Substitutions in a minibinder against uracil-DNA glycosylase

The target is a bacterial uracil-DNA glycosylase.

Target sequence: MPQTWSEVLSEEKSKPYFKQLLEFVDAQRAEGNIIYPPKSQVFNAISLTPFNEIKVVILGQDPYHGPNQANGLAFSVNEGIALPPSLKNIYKEIESDIGQPCGNNGDLSHWAKQGVLLLNTVLTVQHGLAHSHKNKGWETFTDRVISSLNSAPQHIVFLLWGAHAQKKAALIDQQKHTILKAPHPSPLSAHRGFLGCKHFSLANKALIKNNQSTIEWCK

Starting binder sequence: HLTEEERVAALRRAVLKLIEKGEIDVAGIRAIVKEAAKGITDPEVMEMLYTKQERLVLMRLNPAEPKDPDAGSPDAGLSYMEVFEKFLAQ

In silico complex, binder last:
């Protein structure tokens, strides 16, 4: 079984779709377009959460497209940025589910360092233009990231919030891994069952059942 | 006459202009999006609408002049392939 991201992702370097994707993003910068997140953080989710240390996966769509917001982690914003509405609802559900408030810091790097893969399906975005790098090849790459987890040595819990994330269930070996589904945490859908879903305690229960250490969701 | 996706895109552009002029607050953004949601039946388009609302709310709450986040960074001169190679080498 592979143990590292390099073992499962190094072959993408030579594939035409990936070369064309990265050339597209390079060209966008060369044209003077502002691209988020910073280059050092484009692969931050998989950099902060090693392949063989993943315990939980949470999927997002693309990076926040405002200045100083995105840090390469789904739903996460840099410290000092107002919490996105979805993240407010995530913290509200954690407090209801586990009994601990998470505060007002939106940087989820501490989850990533505990084994929570916070993966957007599209990893770059042009300033002010949500979904501007959709269908450029990122989805092929992140589908490869997701499907590679079927070969991981450990059990993994996938939290699939909303229709977009739940379509990825087809890529996941449900005999090996645990899937938990709920509506998206955004304010327009959270009342349909994200609030009350208890995914944070349920994820930890599934981890315990598989002899894995739990996630400390708040601090 | 517009598709659901085209209506969501047009909504985003219109609301962004109001944000730039300082003519709309978070409650106004939510009200416009709530009204637009009444005409959406495709669950993926509905989710896209939610995502765009969130992006717009965050821009309204964190006004700042756009600047190249890589300016002065050690990675500023790297291609995105070189960034990926650096990640693989860690």
């Amino acid at each position: 079984m592979p143990q590292t991201w390099s073992e499962v992702l190094s072959e993408e370097k030579s594939k035409p779709y990936f070369k064309q994707l990265l050339e597209f993003v390079d060209a966008q910068r060369a044209e003077g377009n502002i691209i988020y997140p910073p280059k050092s953080q484009v692969f931050n989710a998989i950099s902060l959460t090693p392949f063989n240390e993943i315990k939980v996966v949470i999927l997002g769509q693309d990076p926040y497209h405002g200045p100083n917001q995105a840090n390469g982690l789904a739903f996460s914003v840099n410290e000092g940025i107002a919490l996105p509405p979805s993240l407010k609802n995530i913290y509200k559900e954690i407090e209801s589910d586990i009994g601990q408030p998470c505060g007002n810091n939106g940087d989820l790097s501490h989850w990533a360092k505990q084994g929570v893969l916070l993966l957007n399906t599209v990893l770059t975005v042009q300033h002010g233009l949500a979904h501007s790098h959709k269908n450029k090849g990122w989805e092929t790459f992140t589908d490869r990231v997701i499907s590679s987890l079927n070969s991981a040595p450990q059990h993994i819990v996938f939290l699939l919030w909303g229709a977009h994330a739940q379509k990825k269930a087809a890529l996941i070996d449900q005999q090996k891994h645990t899937i938990l589904k709920a509506p998206h945490p955004s304010p327009l859908s959270a009342h349909r069952g994200f609030l009350g879903c208890k995914h944070f305690s349920l994820a930890n229960k599934a981890l315990i059942k598989n002899n894995q250490s739990t996630i400390e969701w708040c601090k | 006459h517009l598709t659901e996706e085209e209506r969501v895109a047009a909504l985003r552009r219109a609301v962004l202009k109001l944000i730039e002029k300082g003519e709309i607050d978070v409650a106004g953004i939510r009200a416009i999006v709530k009204e637009a949601a009444k005409g959406i039946t495709d669950p993926e388009v509905m989710e896209m609408l939610y995502t765009k609302q969130e992006r717009l709310v965050l821009m309204r709450l964190n006004p700042a002049e756009p600047k190249d986040p890589d300016a002065g960074s050690p990675d500023a001169g790297l291609s995105y392939m070189e960034v990926f190679e650096k990640f693989l080498a860690q």

All structures and binding outcomes described here are computed predictions, not measurements.

1. With threonine in place of Glu47 and lysine in place of Ser79, the binder ranks about level with the starting design, which remains the reference, the best design so far. Glu47, in the binder's third helix, hydrogen bonds to target Gln61 and the backbone of Ala163 and His164, while the shorter threonine holds no lasting contact. Lys79, in a binder loop, settles against target Asp26. Either both changes matter little or they offset each other.

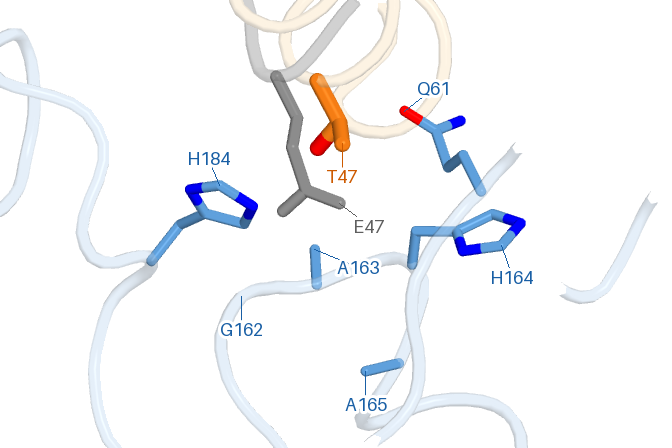
Threonine in place of Glu47 near target Gln61, Ala163 and His164, with the old side chain gray, the new one orange and target residues blue. Here and below, any dashes link polar atoms that lie close in one sampled model; the description keeps to bonds found in a majority of the models.

2. Isoleucine in place of Glu47 and alanine in place of Asp75 leave the ranking essentially unchanged, and neither is kept. Isoleucine's side chain cannot hydrogen bond and gives up the glutamate's contacts, while Ala75 in the binder's loop gains a backbone hydrogen bond to target Lys39. The Glu47 network appears dispensable in this setting.

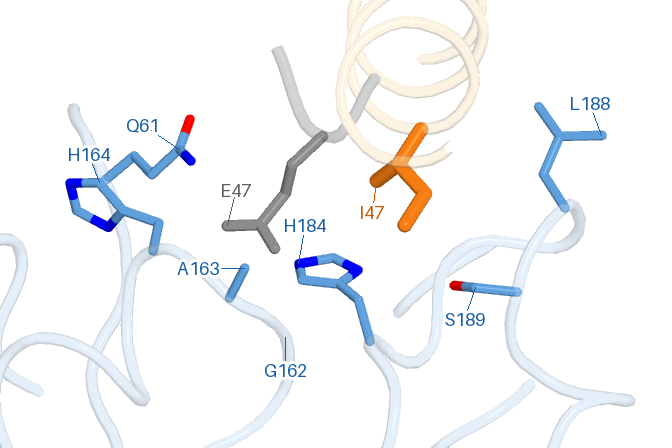
Isoleucine in place of Glu47, with target Gln61, Ala163, His164 and His184.

3. Aspartate in place of Glu47 and lysine in place of Arg55 bring no clear predicted gain or loss, so the reference stands. Asp47 retains the bonds to the target backbone at Ala163 and His164 but no longer reaches Gln61. Lys55, also in the third helix, reproduces arginine's salt bridge to target Asp62 and its contact with Tyr64 and His65. Preserving the charges and most partners plausibly explains the tie.

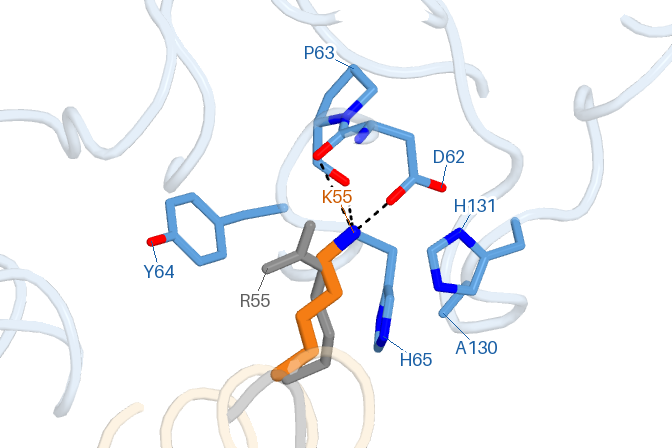
Lysine in place of Arg55, with target Asp62, Tyr64 and His65.

4. A variant with leucine in place of Glu65 ranks alongside the reference and is set aside. This binder loop position only grazes target Pro67 as glutamate, and leucine finds no stable partner. Binder Arg12 also loses its contacts with target Gly128 and Leu129, at no evident cost.

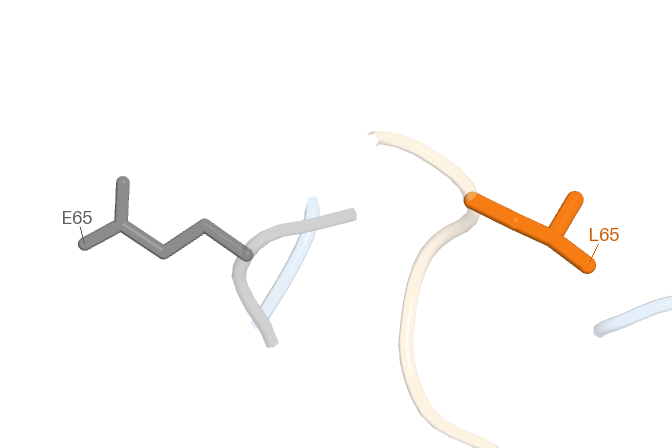
Leucine in place of Glu65, with the old binder overlaid on the new pose and no target residue near enough to draw.

5. Phenylalanine in place of Tyr50 and histidine in place of Leu88 produce a predicted loss and are dropped. Leu88, in the binder's fourth helix, lies against target Ser6, Leu9, Ser10 and Lys13, of which the more polar histidine keeps only Ser6. In the third helix, Phe50 loses tyrosine's contacts with target Ser186, Leu188 and Ser189, and the binder as a whole moves. Poorer packing at either site could be responsible.

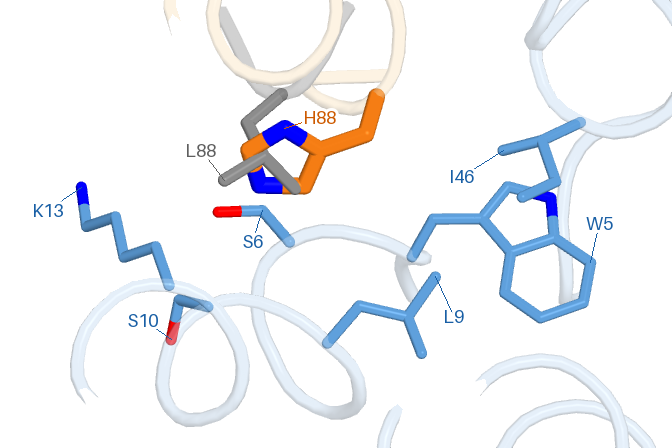
Histidine in place of Leu88, with target Ser6, Leu9, Ser10 and Lys13.

6. The ranking holds steady with tyrosine in place of Ala76 and leucine in place of Tyr80, and the reference stays. Binder loop residue 76 bonds to target Lys39 through its backbone, which tyrosine still does. In the fourth helix, Leu80 keeps target Leu22, Val25 and Val42 and exchanges Arg29 and Lys39 for Phe43 and Trp138. Although the binder sits differently, this largely nonpolar patch seems to accept an aliphatic side chain.

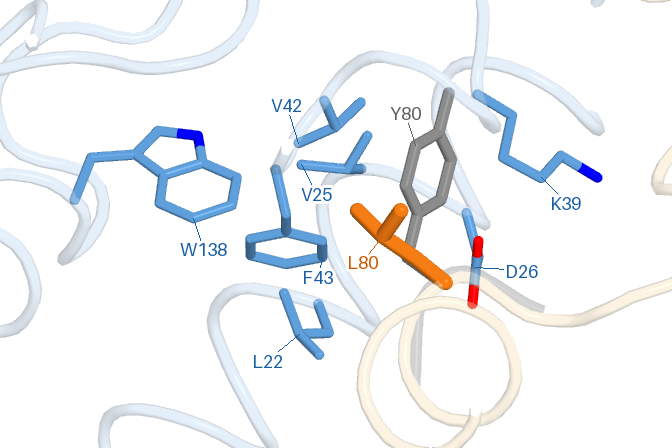
Leucine in place of Tyr80, with target Leu22, Val25, Val42, Phe43 and Trp138.

7. Phenylalanine in place of Met59 makes little difference to the ranking and is not retained. This third-helix side chain leaves target His65 for Gly66 and His127, apparently trading one modest packing interaction for another.

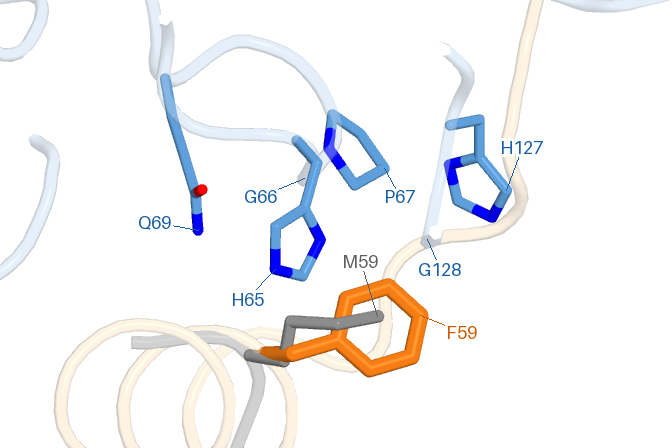
Phenylalanine in place of Met59, with target His65, Gly66 and His127.

8. With serine in place of Glu54 and leucine in place of Arg55, the variant ranks about even, and the reference is unchanged. Binder Glu54 hydrogen bonds to target Tyr64 and Ser86, and Arg55 pairs with target Asp62. Neither replacement maintains a contact, and the binder repositions. The contacts do not explain why so much can go without a penalty.

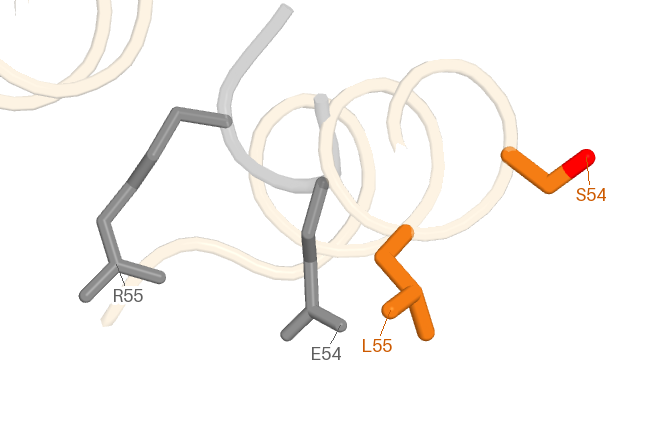
Serine in place of Glu54 and leucine in place of Arg55, with the old binder overlaid on the new pose and no target residue near enough to draw.

9. Aspartate in place of Glu54 and glutamine in place of Arg55 give a large predicted gain, and this variant becomes the reference. Asp54 releases target Tyr64 but stays against Pro84 and Pro85 and keeps its hydrogen bonds to Ser86. Gln55 exchanges the salt bridge with target Asp62 for a hydrogen bond to His65. Elsewhere, binder Arg12 bonds to target His65, and binder Val33 and Leu49 meet target Leu188. Shorter polar side chains may let the helix seat better against these loops, though neither substitution can be credited alone.

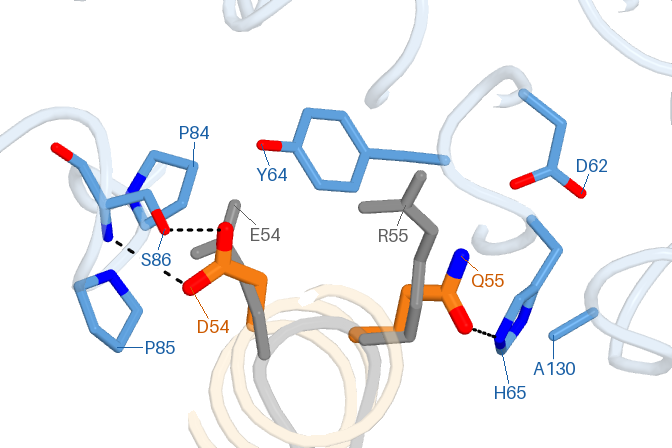
Aspartate in place of Glu54 and glutamine in place of Arg55, with target Asp62, Tyr64, His65, Pro85 and Ser86.

10. A variant with asparagine in place of Arg12 and aspartate in place of Glu47 ranks higher, and both are carried forward. Asn12, in the first helix, gives up arginine's hydrogen bonds to target His65 and Gly128. Asp47 still holds the target backbone at Ala163 and His164 and adds a bond from its own backbone to target Gln61. Binder Thr51 regains a bond to Gln61, and binder Leu16 reaches target Gly128. Less bulk may again improve the fit, but Asp47 is also part of the tie in variant 3, so the gain may depend on Asn12 or on the new surroundings.

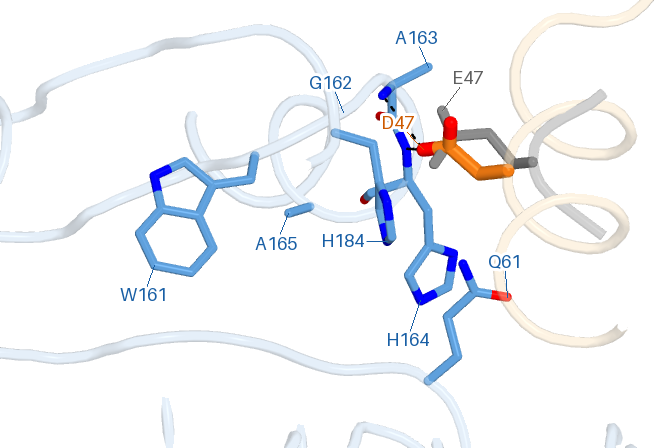
Aspartate in place of Glu47, with target Gln61, Gly162, Ala163 and His164.

11. Leucine in place of Asp68 and glutamate in place of Tyr80 rank on a par with the reference and are not adopted. The binder's loop loses its salt bridges to target Arg29, from both Asp68 and Asp70. Glu80 forms its own bridge to Arg29 and still touches target Leu22 and Val25, but sits near the like charge of Asp26. The new pairing may compensate for those lost.

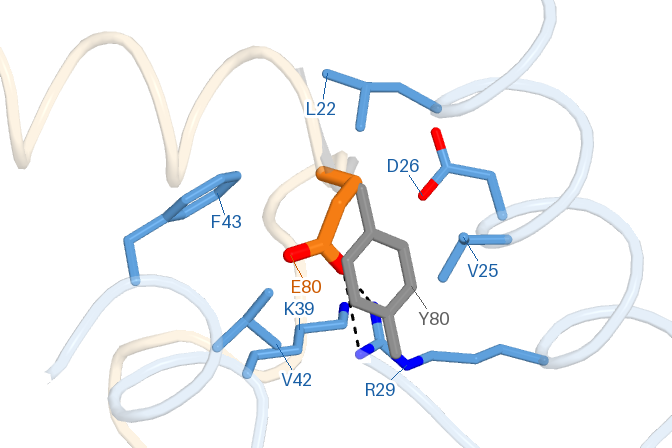
Glutamate in place of Tyr80, with target Leu22, Val25, Asp26 and Arg29.

12. No appreciable change in rank follows from glutamine in place of Asn12 and glutamate in place of Met48, so neither stays. Gln12 reaches the backbone of target Gly128, while Glu48, in the third helix, remains against target His131 and adds a salt bridge to Lys134. These polar contacts may only repay the cost of shedding water.

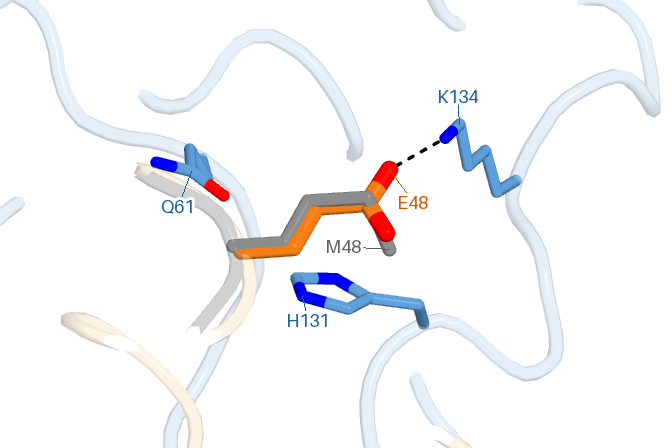
Glutamate in place of Met48, with target Gln61, His131 and Lys134.

13. Tyrosine in place of Phe87 roughly ties with the reference, which is retained. Phe87, in the fourth helix, nestles among target Trp5, Phe43, Ile46 and Ser47, whereas tyrosine lies against Ser40. Its hydroxyl may suit that mostly nonpolar site poorly, but the contacts do not account for the unchanged rank.

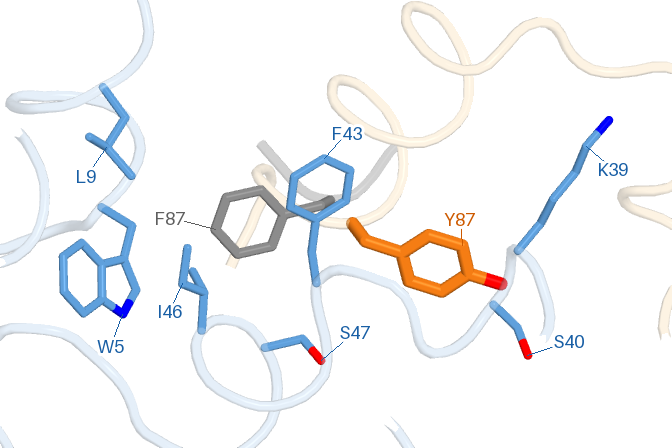
Tyrosine in place of Phe87, with target Trp5, Ser40, Phe43 and Ile46.

14. Leucine in place of Lys52 yields a predicted gain and sets a new reference. Lys52, in the third helix, bonds to the backbone of target Ala130 and rests on His131, while leucine only brushes this loop. Binder Asn12, however, now hydrogen bonds to target His65 and the Gly128 backbone and touches Ala130. The benefit may be indirect: replacing a long, charged side chain with a helix-favoring one could let the first helix approach the target.

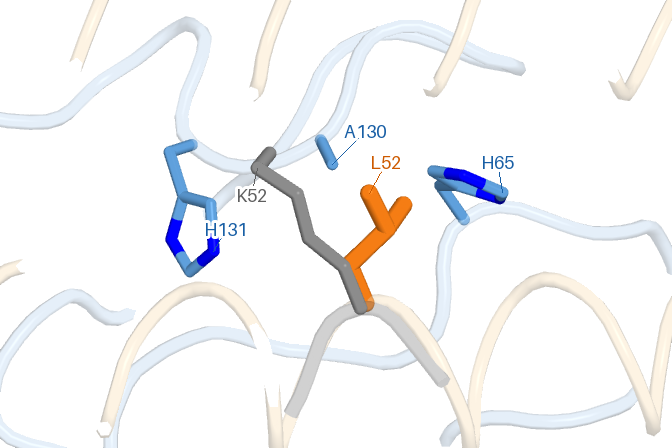
Leucine in place of Lys52, with target His65, Ala130 and His131.

15. With phenylalanine in place of Tyr50, the rank is much the same, and tyrosine stays. Both rings lie against target His184, Ser186, Leu188 and Ser189, so the hydroxyl appears unnecessary. This points to His88 as the likelier cause of the loss in variant 5, although the surrounding binder sequence differs.

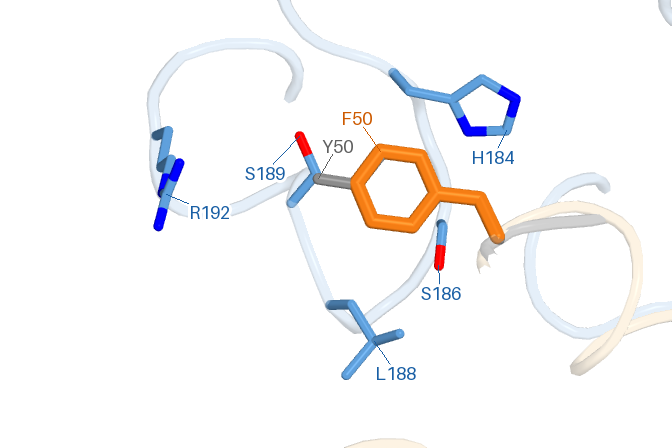
Phenylalanine in place of Tyr50, with target His184, Ser186, Leu188 and Ser189.

The best design overall is variant 14, which carries Asn12, Asp47, Leu52, Asp54 and Gln55. It ranks far higher than the start, and its interface is predicted with confidence.

Final binder sequence: HLTEEERVAALNRAVLKLIEKGEIDVAGIRAIVKEAAKGITDPEVMDMLYTLQDQLVLMRLNPAEPKDPDAGSPDAGLSYMEVFEKFLAQ

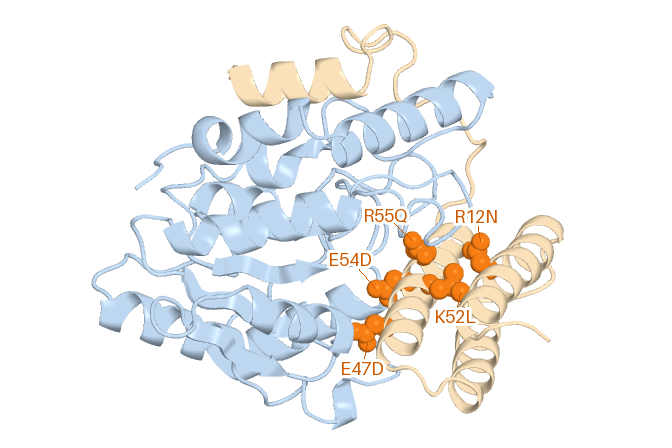
The final complex, with the target pale blue, the binder pale orange and side chains that differ from the start as orange spheres.

Against this target, the predictions favor compact polar side chains where the binder's third helix meets the target's loops. In the best design, Asp47 caps the start of the target helix at Ala163 and His164, Thr51 bonds to target Gln61, Asp54 engages target Ser86, and Gln55 bonds to target Asp62 and the Pro63 backbone. The pairing of Asp54 with Gln55 brings the largest predicted gain, which serine and leucine do not match. Nearby, the predictions prefer leucine to lysine at binder position 52, accommodate a neutral amide at 12, and accept either tyrosine or phenylalanine at 50.

A second, largely nonpolar surface is covered by binder Tyr80, Met81, Val83, Phe84, Phe87 and Leu88, which face target Trp5, Leu9, Phe18, Leu22 and Phe43. Positions 80 and 87 tolerate some change, while the case for 81, 83 and 84 rests on modelled contacts alone. Between the two surfaces, the binder's loop offers acidic side chains to target Arg29 and backbone hydrogen bonds to target Lys39. The predictions argue tentatively for keeping position 88 hydrophobic and avoiding histidine there. They also caution against adding salt bridges for their own sake, since the variants with new ones at 48 and 80 rank no higher.